# Tuning a nanobody against LolD

LolD is the ATP-binding subunit of the bacterial transporter that releases lipoproteins from the inner membrane. The site in question combines helices, loops and a little strand, with hydrophobic side chains set among polar and charged ones.

Target sequence: MSNPTPIVANSLCFSFGNGELQKQILFDICFSVEAGEIVFLTGPSGSGKTTLLTLIGGLRQVQEGELTVLEHSLHQATESELVSLRKQIGFIFQQHNLLPFLTAAQNVELMLEMQGLVSSNEIVSRSAEALAAVGLSDRMRHEPSGLSGGQRQRVAIARALVGNPSLILADEPTAALDSKSGRSIVDLLKKLARERGVPILMVTHDSRVLDIAERIIEMEDGRIKDSSALSKASE

Starting nanobody (VHH): EVQLVESGGGLVQPGRSLTLSCAASGFTFSLYVMGWYRQAPGKQRELVAAIYDGGTFYADSVKGRFTISRDNAKNSIYLQMNSLRPEDTALYYCAAQDAYLSNEVYWGQGTQVTVSS

In silico complex, binder last:
């Protein structure tokens, strides 16, 4: 019943480049996300939000400090351990990142194929159920080019959830959508994640969806502003 | 800089086999969906096979005849092409797409496969 804390960062630092070209992006990052929480990570462009998200998602190697995600210590994680972590995470990106040569159904099936835990027949049936849950039963055979931007993000939500992830990471999921479509996408993601008890960490600057967060963490210049006990921002 | 270099193309008779190789550099190999595409003259480029983190996809026209594989230590993918048909004649491209961070697809220069008697 009680799950361990999904994300814990202590004194996490990160730099791009080497030698004279090295540029530090993250400075002494400390924060946590609790089981079942919906947390938004906000701040100006260039504050390090996406870099932090990629470290948490096991998409970039941790250099310095401590980062534990879904009970994986990432400080000295092997590539094999990072691969194992990514299988437990549902990713949603601003540009959906659907594979253009696969149908909607095949894009959703990809997650189950990557996990390697279920039979081919079960992959097909679970993927169809996931697309039904996002209202796309009639679009399963469409490639992304035949889908609207909102429909593509719904496929990305289905893909993120079909593998029963333990954590959802979303990076600017509404930035390429109009206001109504963007709100609809975040409401759908929240609904489906709540039904499964899955915590969400979302990078966003879209003020129109901030009321959905249970907690808001603000970043500036590669640092988290004193927010270790931060509640939802009051406006 | 991302680089993809294909090799192993050539002229072969129908019914024979050929193995294509693609060496990749300039990116974190495990984060990419790797694949083979082909383009016949006057046709659109089409997917042949893709591989990602242990999973594979195949175009229906090659399923059962072609096998994609990867070697993470050598940053390479391979396409074993069996029971080749004249319809498989095309310029074959290695491709890499970051499934997590961007929509960009990186392409090799291609290797020609010609199947004729």

The structures and binding effects here may be plausible, but all are computed and none is measured. Numbering is sequential along each chain, not by an antibody scheme. Mutations are always in the binder, and each variant is compared with the parent sequence, the best design up to that point.

## The CDRs and LolD's hydrophobic surface

The first variant is Ala99Asn + Tyr100Val, in CDR3. Ala99 only grazes target Asn97, while Tyr100 lies against target Leu59, Phe91 and Phe93 and makes a backbone hydrogen bond to Asn97. The pair is inferior by the score. No reliable pose emerges; losing the aromatic ring is a plausible cause, but the two effects cannot be separated.

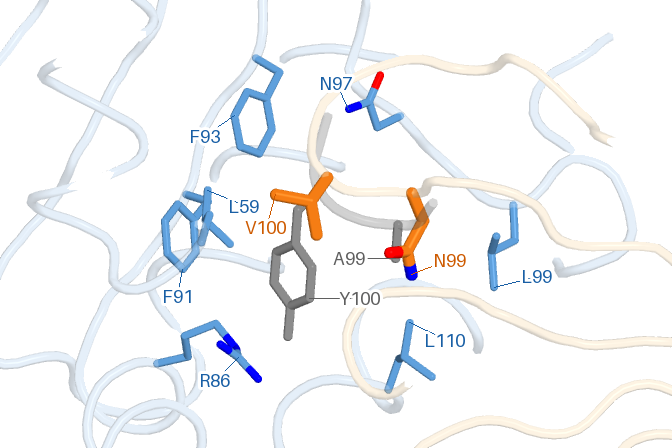
Ala99Asn + Tyr100Val near target Leu59, Phe91, Phe93 and Asn97, with old side chains gray, new ones orange and target residues blue. Dashes in these pictures mark polar contacts in a single prediction; the discussion ignores those that don't recur across predictions.

Val33Asp changes a CDR1 residue that rests on target Leu99. It is expected to reduce affinity sharply. The pose is again uncertain, but a carboxylate would probably pay dearly for shedding water beside a leucine.

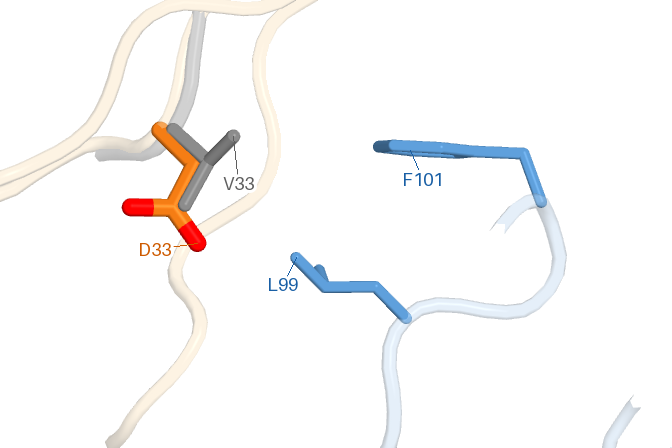
Val33Asp laid onto the parent's pose, beside target Leu99 and Phe101.

In CDR2, Tyr52Leu replaces a ring that leans on target Met114. This variant is far superior by the score and becomes the parent sequence. Leu52 keeps that contact, binder Tyr100 gains target Arg86, and binder Phe57 leaves target Leu110 and Glu113. A smaller aliphatic side chain may let the whole nanobody settle more comfortably.

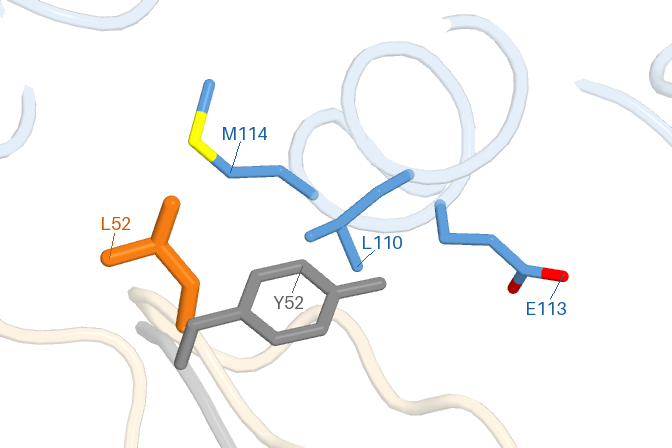
Tyr52Leu with target Leu110, Glu113 and Met114.

Tyr100Leu + Val105Thr alters the tyrosine that now spans target Leu59, Arg86, Phe91 and Phe93, along with a valine that brushes target Pro100. A large reduction in affinity is expected. Leu100 reaches only target Phe91 and Met111, without the backbone hydrogen bond, and Thr105 has no lasting contact. Binder Ser30 and Phe57 also lose target Glu79 and Gln106, respectively. Leucine probably cannot cover the ring's footprint, though Thr105 may share the blame.

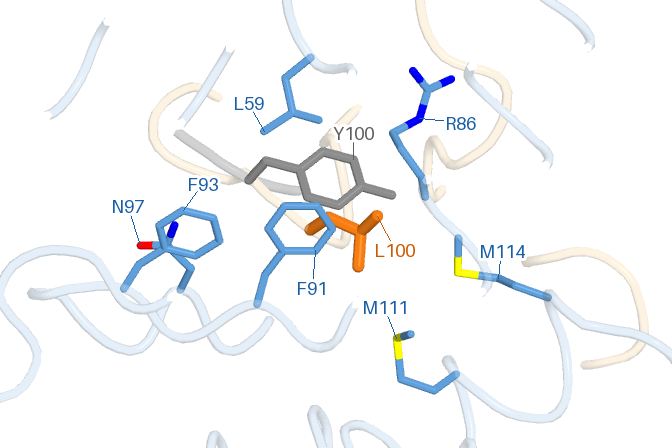
Tyr100Leu among target Leu59, Arg86, Phe91, Phe93 and Met111.

Next door, Leu101Pro replaces a side chain touching target Leu59. The result is inferior by the score. Pro101 merely skims target Phe93 and Asn97, and its ring may restrict the CDR3 backbone unfavorably.

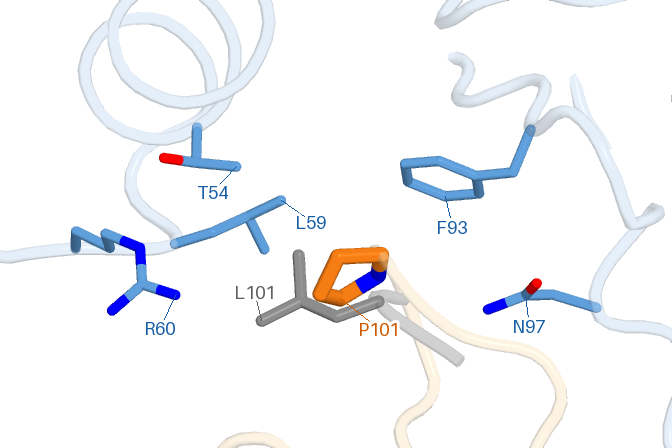
Leu101Pro with target Leu59, Phe93 and Asn97.

## CDR2 against the helices

Leu52Ile + Phe57Gly changes two packing residues: Leu52 sits on target Met114, and Phe57 on target Leu102 and Gln106. Together the mutations are expected to reduce affinity. Ile52 meets target Leu110 and Met114, and binder Asn103 gains target Asn97, but Gly57 hardly reaches Leu110. Removing the side chain at 57 could explain the loss, although neither mutation is tested alone.

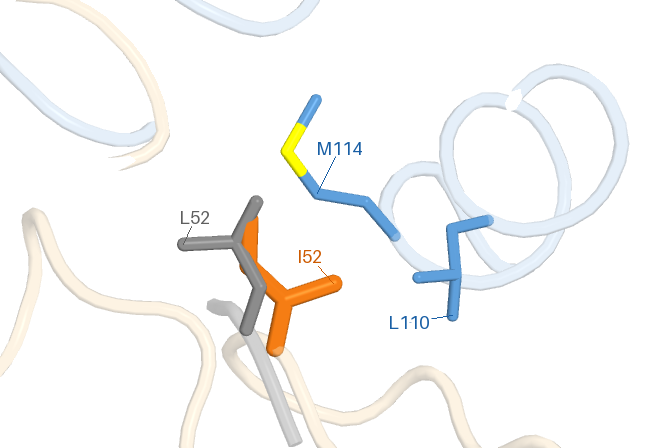
Leu52Ile beside target Leu110 and Met114.

Asp53Pro swaps a residue lying against target Val83 and Met114. By the score, it is inferior. Pro53 retains only a faint touch on Val83. Binder Ala99 gains a backbone hydrogen bond to target Asn97 as Tyr100 loses its own, and CDR1 loses packing on target Glu79 and Arg86. Such scattered changes suggest that proline disturbs how the loops sit.

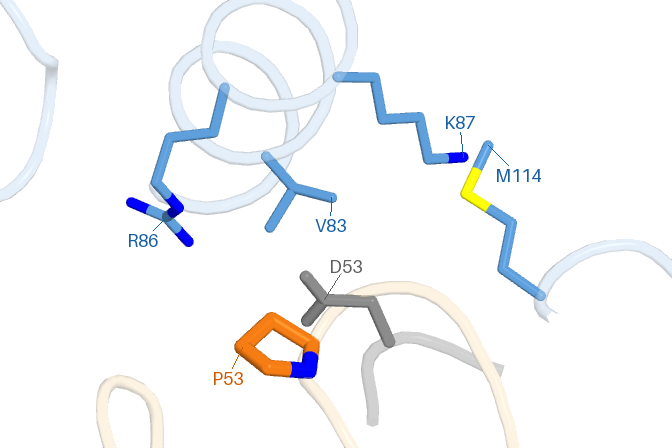
Asp53Pro with target Val83, Arg86, Lys87 and Met114.

## CDR3 near target Leu59 and Asn97

Leu101Ile puts an isomer in place of the leucine that contacts target Leu59. Predicted affinity is essentially unchanged, so the parent sequence stays. Ile101 only brushes target Leu59 and Asn97, which suggests that proline's penalty here involves more than lost packing.

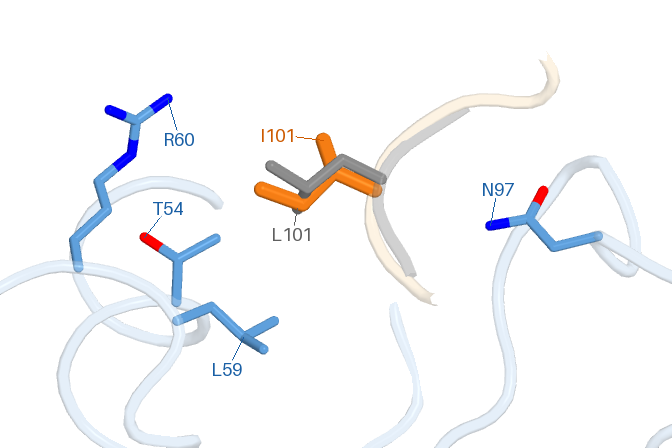
Leu101Ile near target Thr54, Leu59, Arg60 and Asn97.

Ser102Leu enlarges a residue in marginal contact with target Asn97. The mutation is expected to reduce affinity. The leucine's contact is just as marginal, and binder Asn103 loses its hydrogen bond to the backbone of target Gln95. The added bulk may unsettle the loop while offering nothing in return.

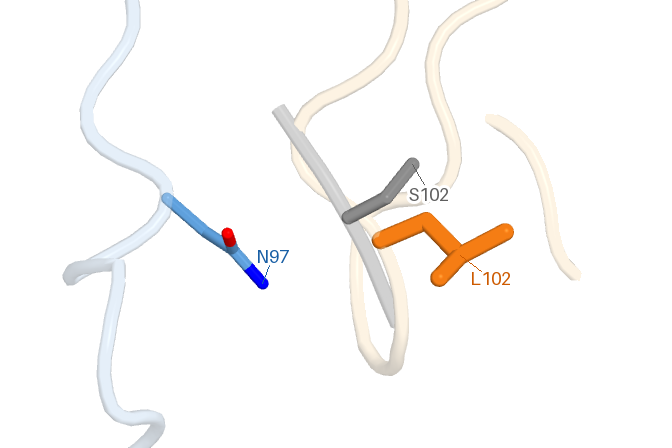
Ser102Leu next to target Asn97.

## Around target Leu110 and the preceding loop

Asp53Tyr places a ring where aspartate meets target Val83 and Met114. It comes out about level by the score and is not kept. The pose shifts, with Tyr53 on target Leu110, Glu113 and Met114. Binder Thr28, Leu31 and Leu52 find new contacts, while binder Ser30 loses target Glu79 and framework Tyr37 loses target Phe101. Gains and losses seem to cancel.

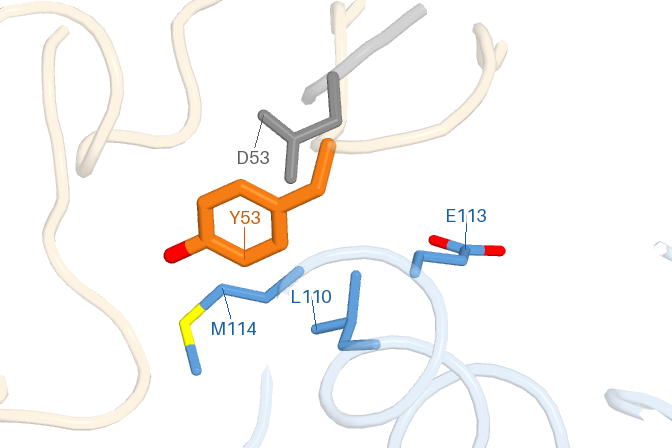
Asp53Tyr with target Leu110, Glu113 and Met114, the old binder laid onto the new pose.

Gly55Glu + Ala99Val builds out two lightly engaged residues, Gly55 near target Leu110, Glu113 and Met114, and Ala99 near target Asn97. This variant is inferior by the score. Val99 contacts target Leu99 and makes a backbone hydrogen bond to Asn97, but Glu55 presses against target Met114 and the like-charged Glu113. Framework contacts with target Phe101 and Leu102 also disappear. Repulsion is a reasonable suspect, though Val99 may contribute.

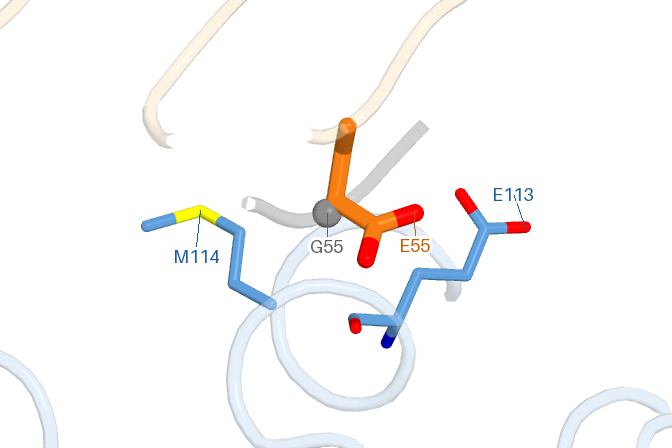
Gly55Glu beside target Glu113 and Met114.

In Phe57Ile + Gln97Arg, the outgoing phenylalanine touches target Leu102 and Gln106, while the CDR3 glutamine hydrogen-bonds to the backbone of target Leu98 and lies along Leu99 and Pro100. No real change in affinity is expected, and the parent sequence stands. Arg97 reproduces glutamine's contacts, Ile57 meets target Gln106 and Leu110, and binder Asn103 gains target Asn97. The mutations could be individually neutral or could offset each other.

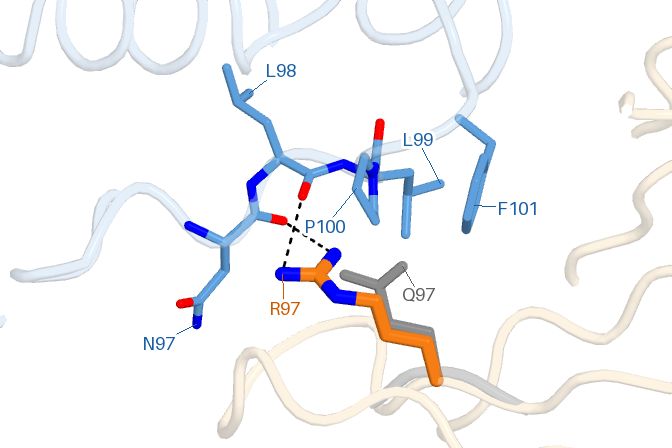
Gln97Arg along target Asn97, Leu98, Leu99, Pro100 and Phe101.

Phe57Ile alone replaces the same ring on target Leu102 and Gln106. It is superior by the score and is carried forward. Ile57 again sits on target Gln106 and Leu110, where a compact branched side chain may fit the helix better. By comparison, Gln97Arg appears to carry a cost that its contacts do not explain.

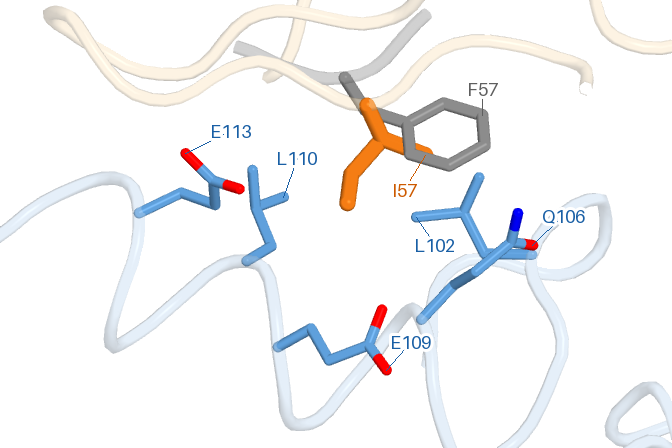
Phe57Ile with target Leu102, Gln106 and Leu110.

## CDR3 near target Pro100, Met111 and Arg159

Ala99Met + Val105Ile changes an alanine that now has no consistent contact and a valine resting on target Pro100. The pair is expected to enhance affinity and joins the parent sequence. Met99 reaches target Met111 and Arg159 and makes a backbone hydrogen bond to Asn97, while Ile105 stays on Pro100. Binder Asp53 trades target Met114 for a salt bridge with Lys87, binder Leu101 gains target Thr54, and binder Asn103 loses its hydrogen bonds to the target backbone. Methionine's flexible length plausibly fills empty space, but the credit belongs to the pair.

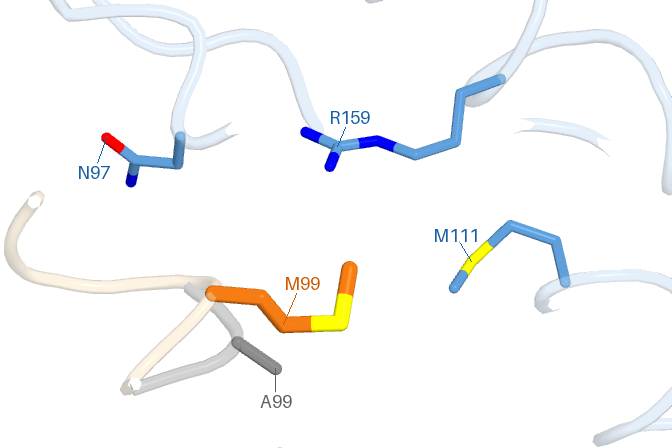
Ala99Met with target Asn97, Met111 and Arg159.

Met99Asp + Ile105Val replaces the methionine touching target Asn97, Met111 and Arg159 and restores valine against target Pro100. The variant is far inferior by the score. Asp99 forms a salt bridge with Arg159 but loses methionine's packing and backbone hydrogen bond, and binder Ser30 loses a hydrogen bond to target Arg86. Since Val105 still contacts Pro100, the likelier explanation is that the ion pair cannot repay desolvation and lost packing.

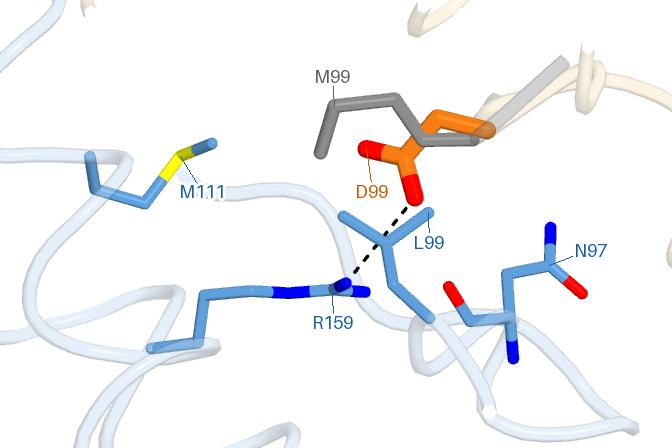
Met99Asp among target Asn97, Leu99, Met111 and Arg159.

## The interface as a whole

The best design carries Tyr52Leu + Phe57Ile + Ala99Met + Val105Ile. It is far superior to the start by the score, and its interface is predicted with confidence.

Final sequence: EVQLVESGGGLVQPGRSLTLSCAASGFTFSLYVMGWYRQAPGKQRELVAAILDGGTIYADSVKGRFTISRDNAKNSIYLQMNSLRPEDTALYYCAAQDMYLSNEIYWGQGTQVTVSS

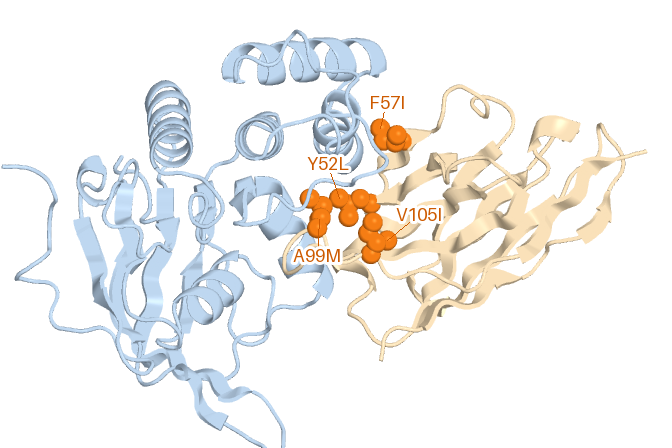
The final complex, with LolD pale blue, the nanobody pale orange and side chains that differ from the start as orange spheres.

The predictions favor a binder with tyrosine at 100, covering target Leu59, Arg86, Phe91 and Phe93, and medium-sized aliphatic residues at 52 and 57, facing the helix around target Leu110. They also favor methionine at 99 together with isoleucine at 105, and a nonpolar residue at 33 against target Leu99. Framework Tyr37, Leu47 and Trp107 cover target Phe101 and Leu102. Polar links complete the modelled interface: binder Ser30 to target Glu79 and Arg86, binder Asp53 to target Lys87, binder Gln97 to the backbone of target Leu98, and the CDR3 backbone to target Asn97.

The predictions disfavor aspartate at binder position 33, proline at 53 or 101, and leucine at 102. On the weaker evidence of paired mutations, they also argue against shrinking Tyr100, stripping position 57 to glycine, or placing an acid at 55 or 99, even where a salt bridge can form.